The target is a Mucoromycota protein containing a 2-oxoglutarate dehydrogenase E1 component/KDG C-terminal domain, and the sequence used may represent just one domain. Its binding site combines an exposed strand near the C-terminus with neighboring strands, helices and loops.

Target sequence: MGPGTSFQPVLGDSTIEDTSQVEKVVFVSGKFYYDLVKEREQRGMKDRMALVRIEELSPFPKNELKKEIEKYQQASEFVWCQEEPQNAGAYAFMSPRLNQLIPEGKVSFLVK

Starting minibinder, 92 residues: SNVPKGMRVIPDALLDEDNNLRVFLYVTDLDGNVHVYEIRIPDPQPGDIVHREGEWTIRSSGRVYDMRVRVDVEVDALGWIWVDVTYRIREQ

Predicted starting complex, target first:
Amino acid sequence: MGPGTSFQPVLGDSTIEDTSQVEKVVFVSGKFYYDLVKEREQRGMKDRMALVRIEELSPFPKNELKKEIEKYQQASEFVWCQEEPQNAGAYAFMSPRLNQLIPEGKVSFLVK
Amino acid sequence: SNVPKGMRVIPDALLDEDNNLRVFLYVTDLDGNVHVYEIRIPDPQPGDIVHREGEWTIRSSGRVYDMRVRVDVEVDALGWIWVDVTYRIREQ
């Protein structure tokens, strides 16, 4: 493994040492990642909120997202972070695919 | 199970240009027909905590179903809107 030698469409949260302590998993584009680091600190959730970065939506990174979800099977919430008003349909594309990876009956969104 | 076999629910949430938080539920019934339901929260502001519920009746394939939706919203000091959408469909 060499730094910068491979592209990853989904970047896990390397700051998480014990995945069993994570309560919330937030899927976010790199654009809002920094802002969410601030939000995590403000909420006092450094070790309880994982920030999973989505770097590329097409092709849909299903297997990579599945691996991240499996790391956090005991988390109580999986949250999709909205980057902007959805006039391009990017979230509508992701939403059905994300919901199939997460149990039915509850969906969480983060909107700004 | 929170959704009857053969039905599908796809929630969505967005903040529109007029600053309304719009929460949609796209429900595919047993006949393949799509129903769209909306819960709207106008102009969420930092510090707001909002709870909304919706209940609808769905008639499909000669059966009657009740759908319940709960939307829980918190707007933090940085302007992020945290939205939980909880839903279930049960036959009457």

The binder's sixth strand pairs with target V107, F109 and V111 through backbone hydrogen bonds. Every change below is made in the binder. All structures and outcomes are computed, not measured.

## Round 1: I10L/V85L

Binder I10 touches target P96, while V85 pairs with target V107 and touches F109. With I10L/V85L, the predicted interaction is undisturbed, and the baseline stays. L10 keeps its contact, and L85 keeps the pairing while leaning toward V107, suggesting room for similar aliphatic side chains.

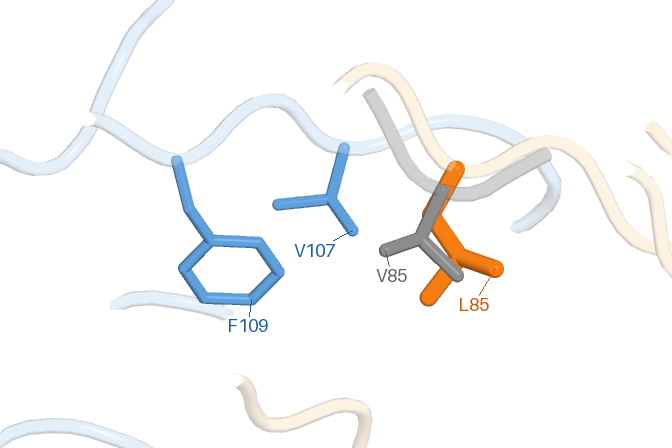
V85L beside target V107 and F109, with the old side chain gray, the new one orange and target residues blue. The close-ups each come from a single predicted structure, whose polar contacts are dashed; only those that persist from model to model count as bonds in the text.

## Round 2: G79Y/W80Y

Binder G79 grazes target V111 and K112, while W80 nestles among target F32, L36, C81 and L110 through K112. When G79Y/W80Y is introduced, predicted binding declines sharply. The variant cannot be placed reliably. Losing the large indole or crowding position 79 could each be responsible.

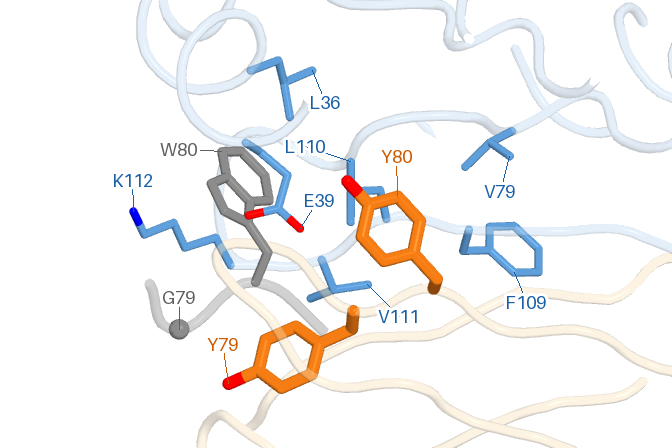
G79Y/W80Y laid onto the baseline pose, near target L36, E39 and L110 through K112.

## Round 3: N2L/D84R

Binder N2 hydrogen-bonds to the target E104 backbone, while D84 bonds to target S108 and lies near the like-charged E77. The binder bearing N2L/D84R is predicted to outperform the baseline and replaces it. L2 rests against E104, and R84 forms a salt bridge with E77. Relieved repulsion plausibly helps, although the two changes are not separated.

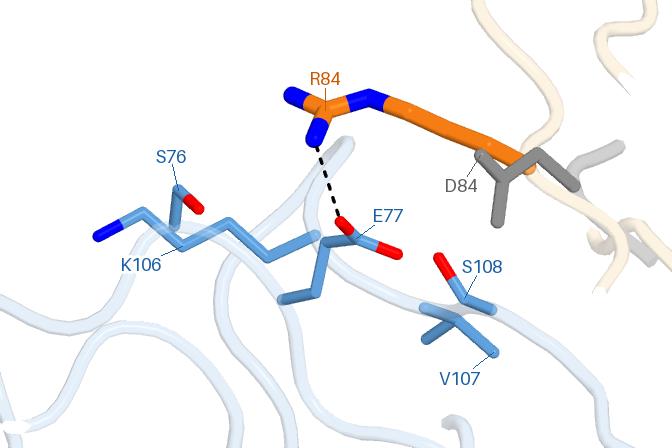
D84R with target E77, K106 and S108.

## Round 4: D12A/L78F

Binder D12 hydrogen-bonds to target Y91, and the L78 backbone to target K112. Under D12A/L78F, the modelled interaction is essentially unchanged, and neither is kept. A12 touches Y91 without bonding, while F78 adds contact with target Q42, so small losses and gains may cancel.

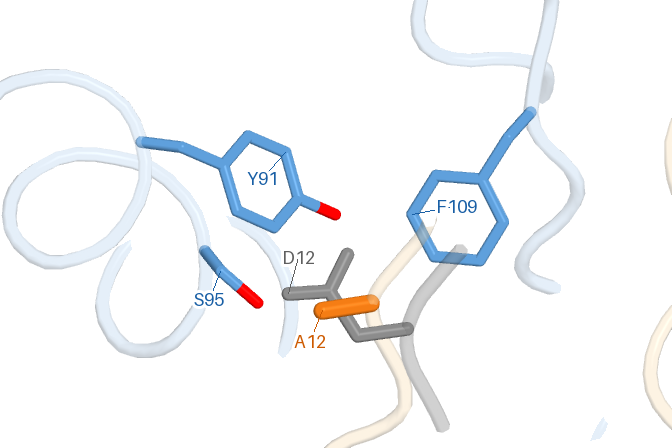
D12A with target Y91, S95 and F109.

## Round 5: E74D/V85Y

Binder E74 forms a salt bridge with target R43, and V85 lies against target F109. When E74D/V85Y enters the baseline, predicted binding declines. Both contacts persist, leaving the loss unexplained, though tyrosine may be too bulky for this strand position.

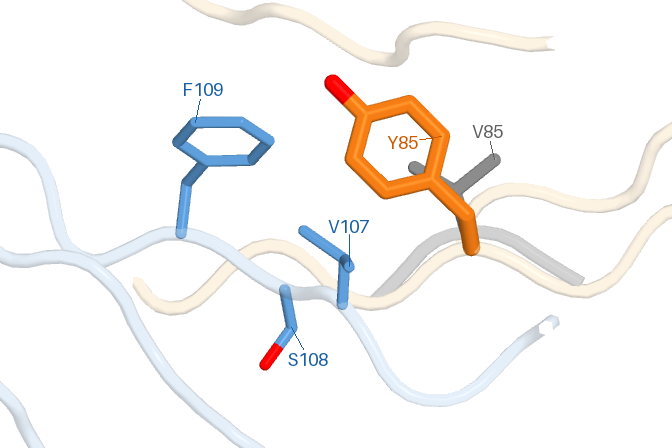
V85Y with target V107, S108 and F109.

## Round 6: L78N/R84K

Binder L78, in a loop, bonds to target K112 through its backbone, and R84 bridges to target E77. The L78N/R84K variant outperforms the baseline in prediction and is carried forward. N78 adds hydrogen bonds to target E39 and Q42, while K84 touches E77 without the salt bridge. An amide probably suits that polar helix face better than leucine does.

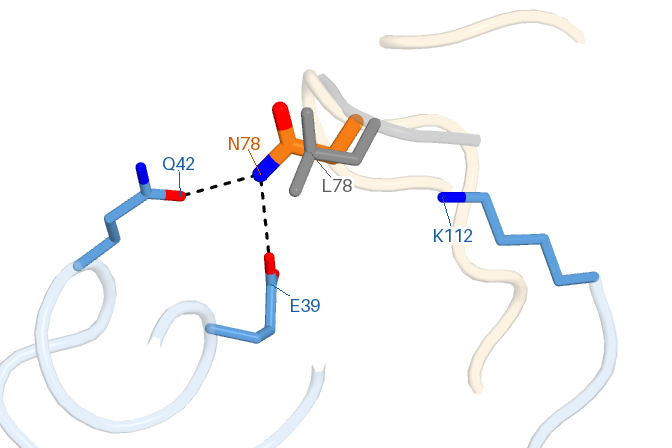
L78N with target E39, Q42 and K112.

## Round 7: I10H/A13Q

On the binder's first strand, I10 touches target N99, and A13 meets target Y91 and F109. I10H/A13Q leaves the computed interaction about the same and is not retained. H10 hydrogen-bonds to N99, and Q13 to target Q82 and Y91. These bonds may only repay the cost of removing water from polar groups.

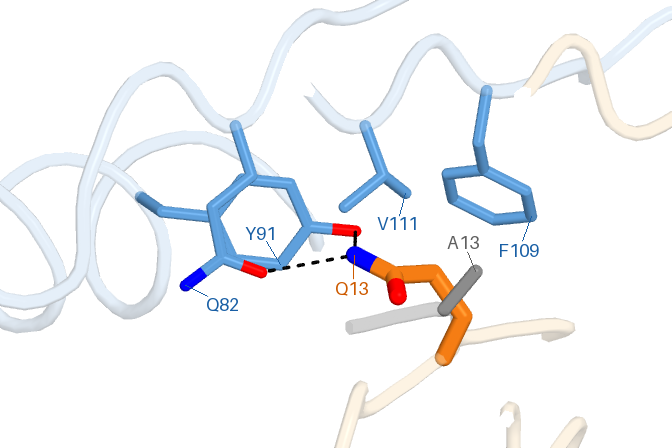
A13Q with target Q82, Y91, F109 and V111.

## Round 8: I10P/I49R

Binder I10 contacts target N99, whereas I49, on the fourth strand, has no lasting target contact. When I10P/I49R is introduced, modelled binding weakens. P10 scarcely reaches N99, and R49 gains no steady partner. Proline, lacking a backbone NH, may disturb the first strand, or arginine may unsettle the fold.

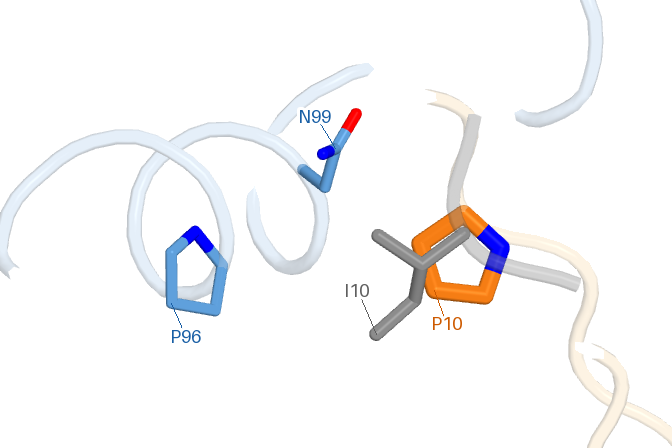
I10P with target P96 and N99.

## Round 9: D12N/D76S

Binder D12 bonds to target Y91, and D76 sits close to the acidic target E39. The binder bearing D12N/D76S is predicted to do better and becomes the baseline. N12 hydrogen-bonds to target Q82 while still touching Y91, and S76 bonds to E39. Trading repulsion for a hydrogen bond is a likely benefit, though N12 may also contribute.

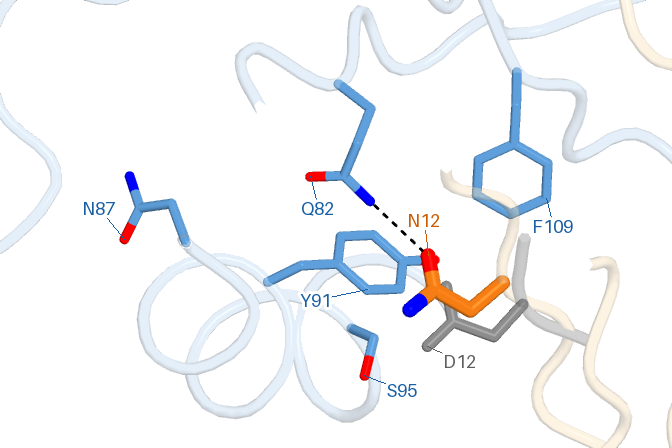
D12N with target Q82, Y91 and F109.

## Round 10: E74D/I81V

Binder E74 bridges to target R43, and I81 meets target V111 through both backbone and side chain. With E74D/I81V, the predicted interaction is undisturbed, and the baseline stands. Both shorter residues preserve these contacts. This tolerance of D74 points to V85Y as the likelier liability in round 5.

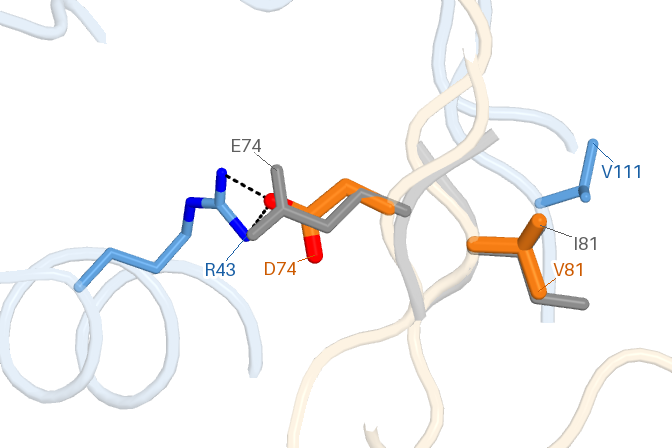
E74D/I81V with target R43 and V111.

## Round 11: L2N/S76D

Binder L2 lies against target E104, and S76 bonds to target E39. When L2N/S76D restores the starting residues, predicted binding declines. N2 keeps only a backbone bond, D76 again faces a like charge, and binder W82 loses its hydrogen bond to E39. Renewed repulsion would agree with round 9, although lost packing at position 2 may share the blame.

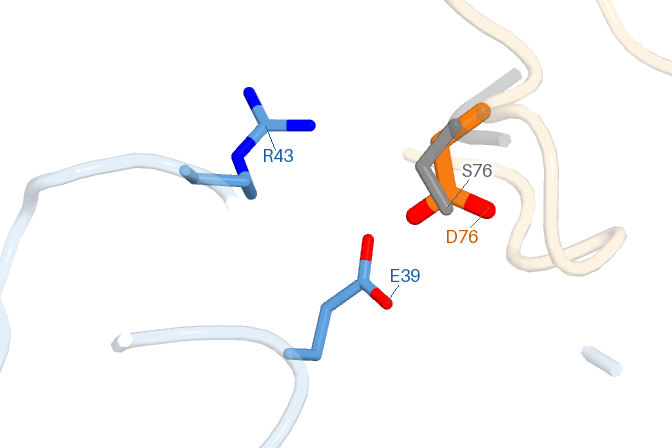
S76D with target E39 and R43.

## Round 12: P11T/L21M

Binder P11 touches target F109 and makes a backbone bond to Y91, while L21 just brushes target V111. The P11T/L21M variant is predicted to perform like the baseline and is set aside. T11 keeps the F109 contact but loses the bond, perhaps offset by M21 settling against V111.

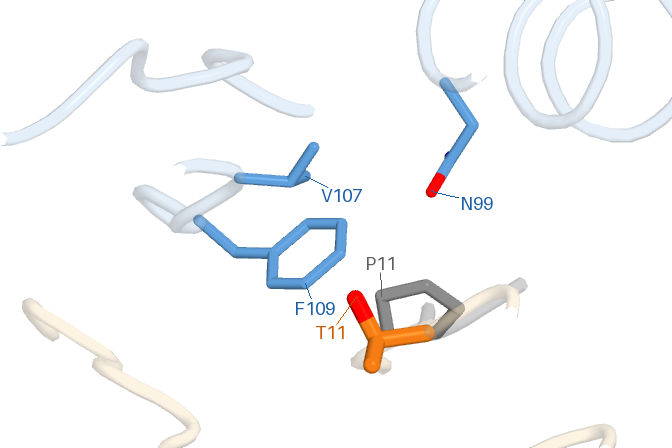
P11T with target N99, V107 and F109.

## Round 13: L2F/L21F

Binder L2 contacts target E104 through packing and a backbone bond, and L21 lies at the fringe of target V111. Due to L2F/L21F, the modelled interaction is severely undermined. F21 reaches V111, but F2 nearly leaves E104, and binder A13 loses target F109. One or both rigid rings may shift the binder's seating.

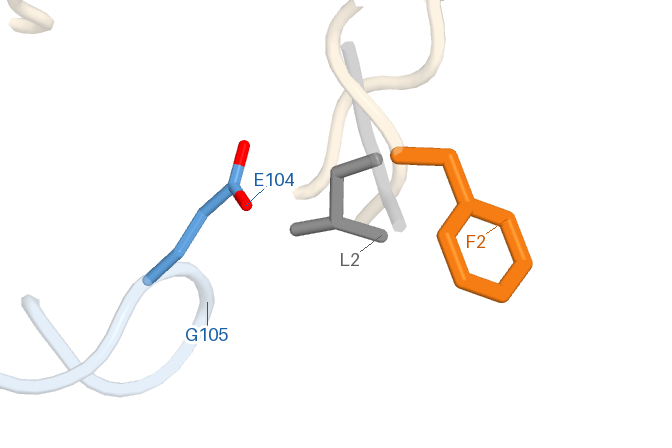
L2F with target E104 and G105.

## Round 14: A13K/Y87A

Binder A13 meets target Q82 and F109, while Y87 skims target E104 and G105. When A13K/Y87A is introduced, predicted binding falls steeply. K13 contacts target Q82, F109 and V111, but A87 has no stable contact, and binder L2 and N12 lose their holds on E104 and Q82, respectively. Since position 13 accepted glutamine, size alone seems an unlikely cause. Lysine's charge may fit poorly, or Y87 may brace the binder's N-terminal loop.

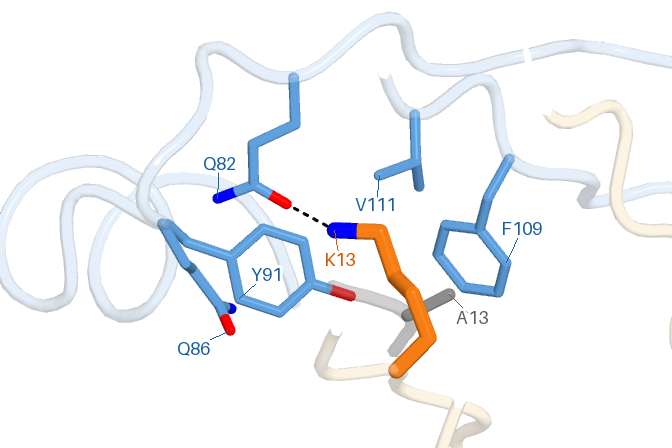
A13K with target Q82, Y91, F109 and V111.

## Round 15: G79Q/Y87T

Binder G79 lightly touches target V111 and K112, as Y87 does target E104 and G105. The binder bearing G79Q/Y87T is predicted to underperform the baseline. Q79 adds no contact, T87 loses touch, and binder L2 again stops packing against E104. This supports a bracing role for Y87, although replacing glycine may also cost something.

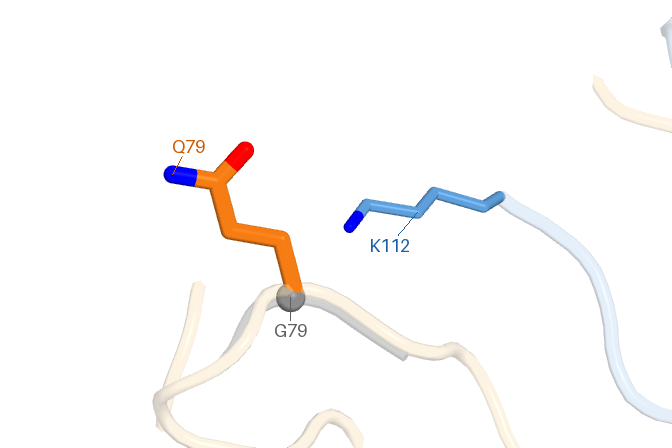
G79Q with target K112.

## Round 16: I81E/V83M

Binder I81 and V83 pair with and lie against target V111 and F109, respectively. Due to I81E/V83M, the predicted interaction is greatly weakened. No dependable bound arrangement emerges. A charge beside V111 or a longer side chain beside F109 could disrupt the strand pairing.

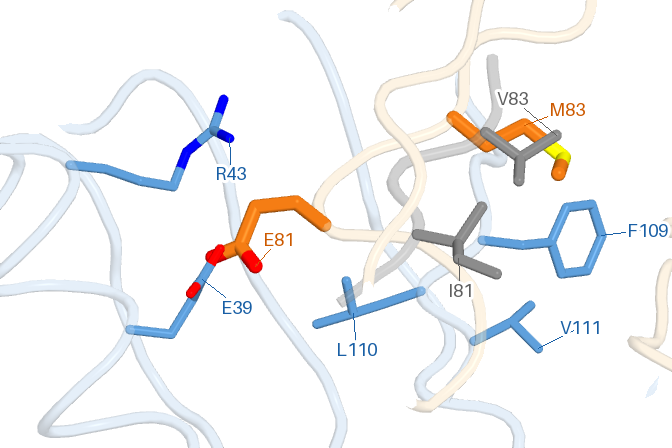
I81E/V83M laid onto the baseline pose, near target F109, L110 and V111.

## The resulting design

The best design is the round 9 baseline, which carries N2L/D12N/D76S/L78N/D84K and is predicted to bind far better than the start.

Final sequence: SLVPKGMRVIPNALLDEDNNLRVFLYVTDLDGNVHVYEIRIPDPQPGDIVHREGEWTIRSSGRVYDMRVRVDVEVSANGWIWVKVTYRIREQ

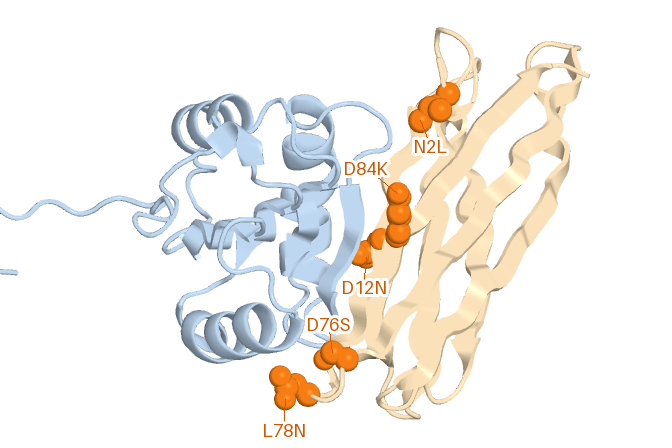
The final complex, with the target pale blue, the binder pale orange and side chains that differ from the start as orange spheres.

The predictions favor a hydrophobic binder strand paired with the target's exposed strand. Binder W80 and W82 supply large aromatic surfaces around target L110, while positions 81, 83 and 85 suit modest aliphatic side chains against target F109 and V111. Binder residues 11 to 13 add a second patch at target Q82, Y91 and F109, where several neutral substitutions are tolerated.

Around this core, the models prefer neutral hydrogen-bonding residues at binder 76 and 78 near target E39, a basic residue at 84 near target E77, and an acid at 74 opposite target R43. They also favor keeping binder L2, G79 and Y87.

Because the changes came in pairs, the liabilities are inferred. The predictions argue against acids at binder 76, 81 and 84, aromatic rings at 2, 21, 79 and 85, proline at 10, and positive charges at 13 and 49.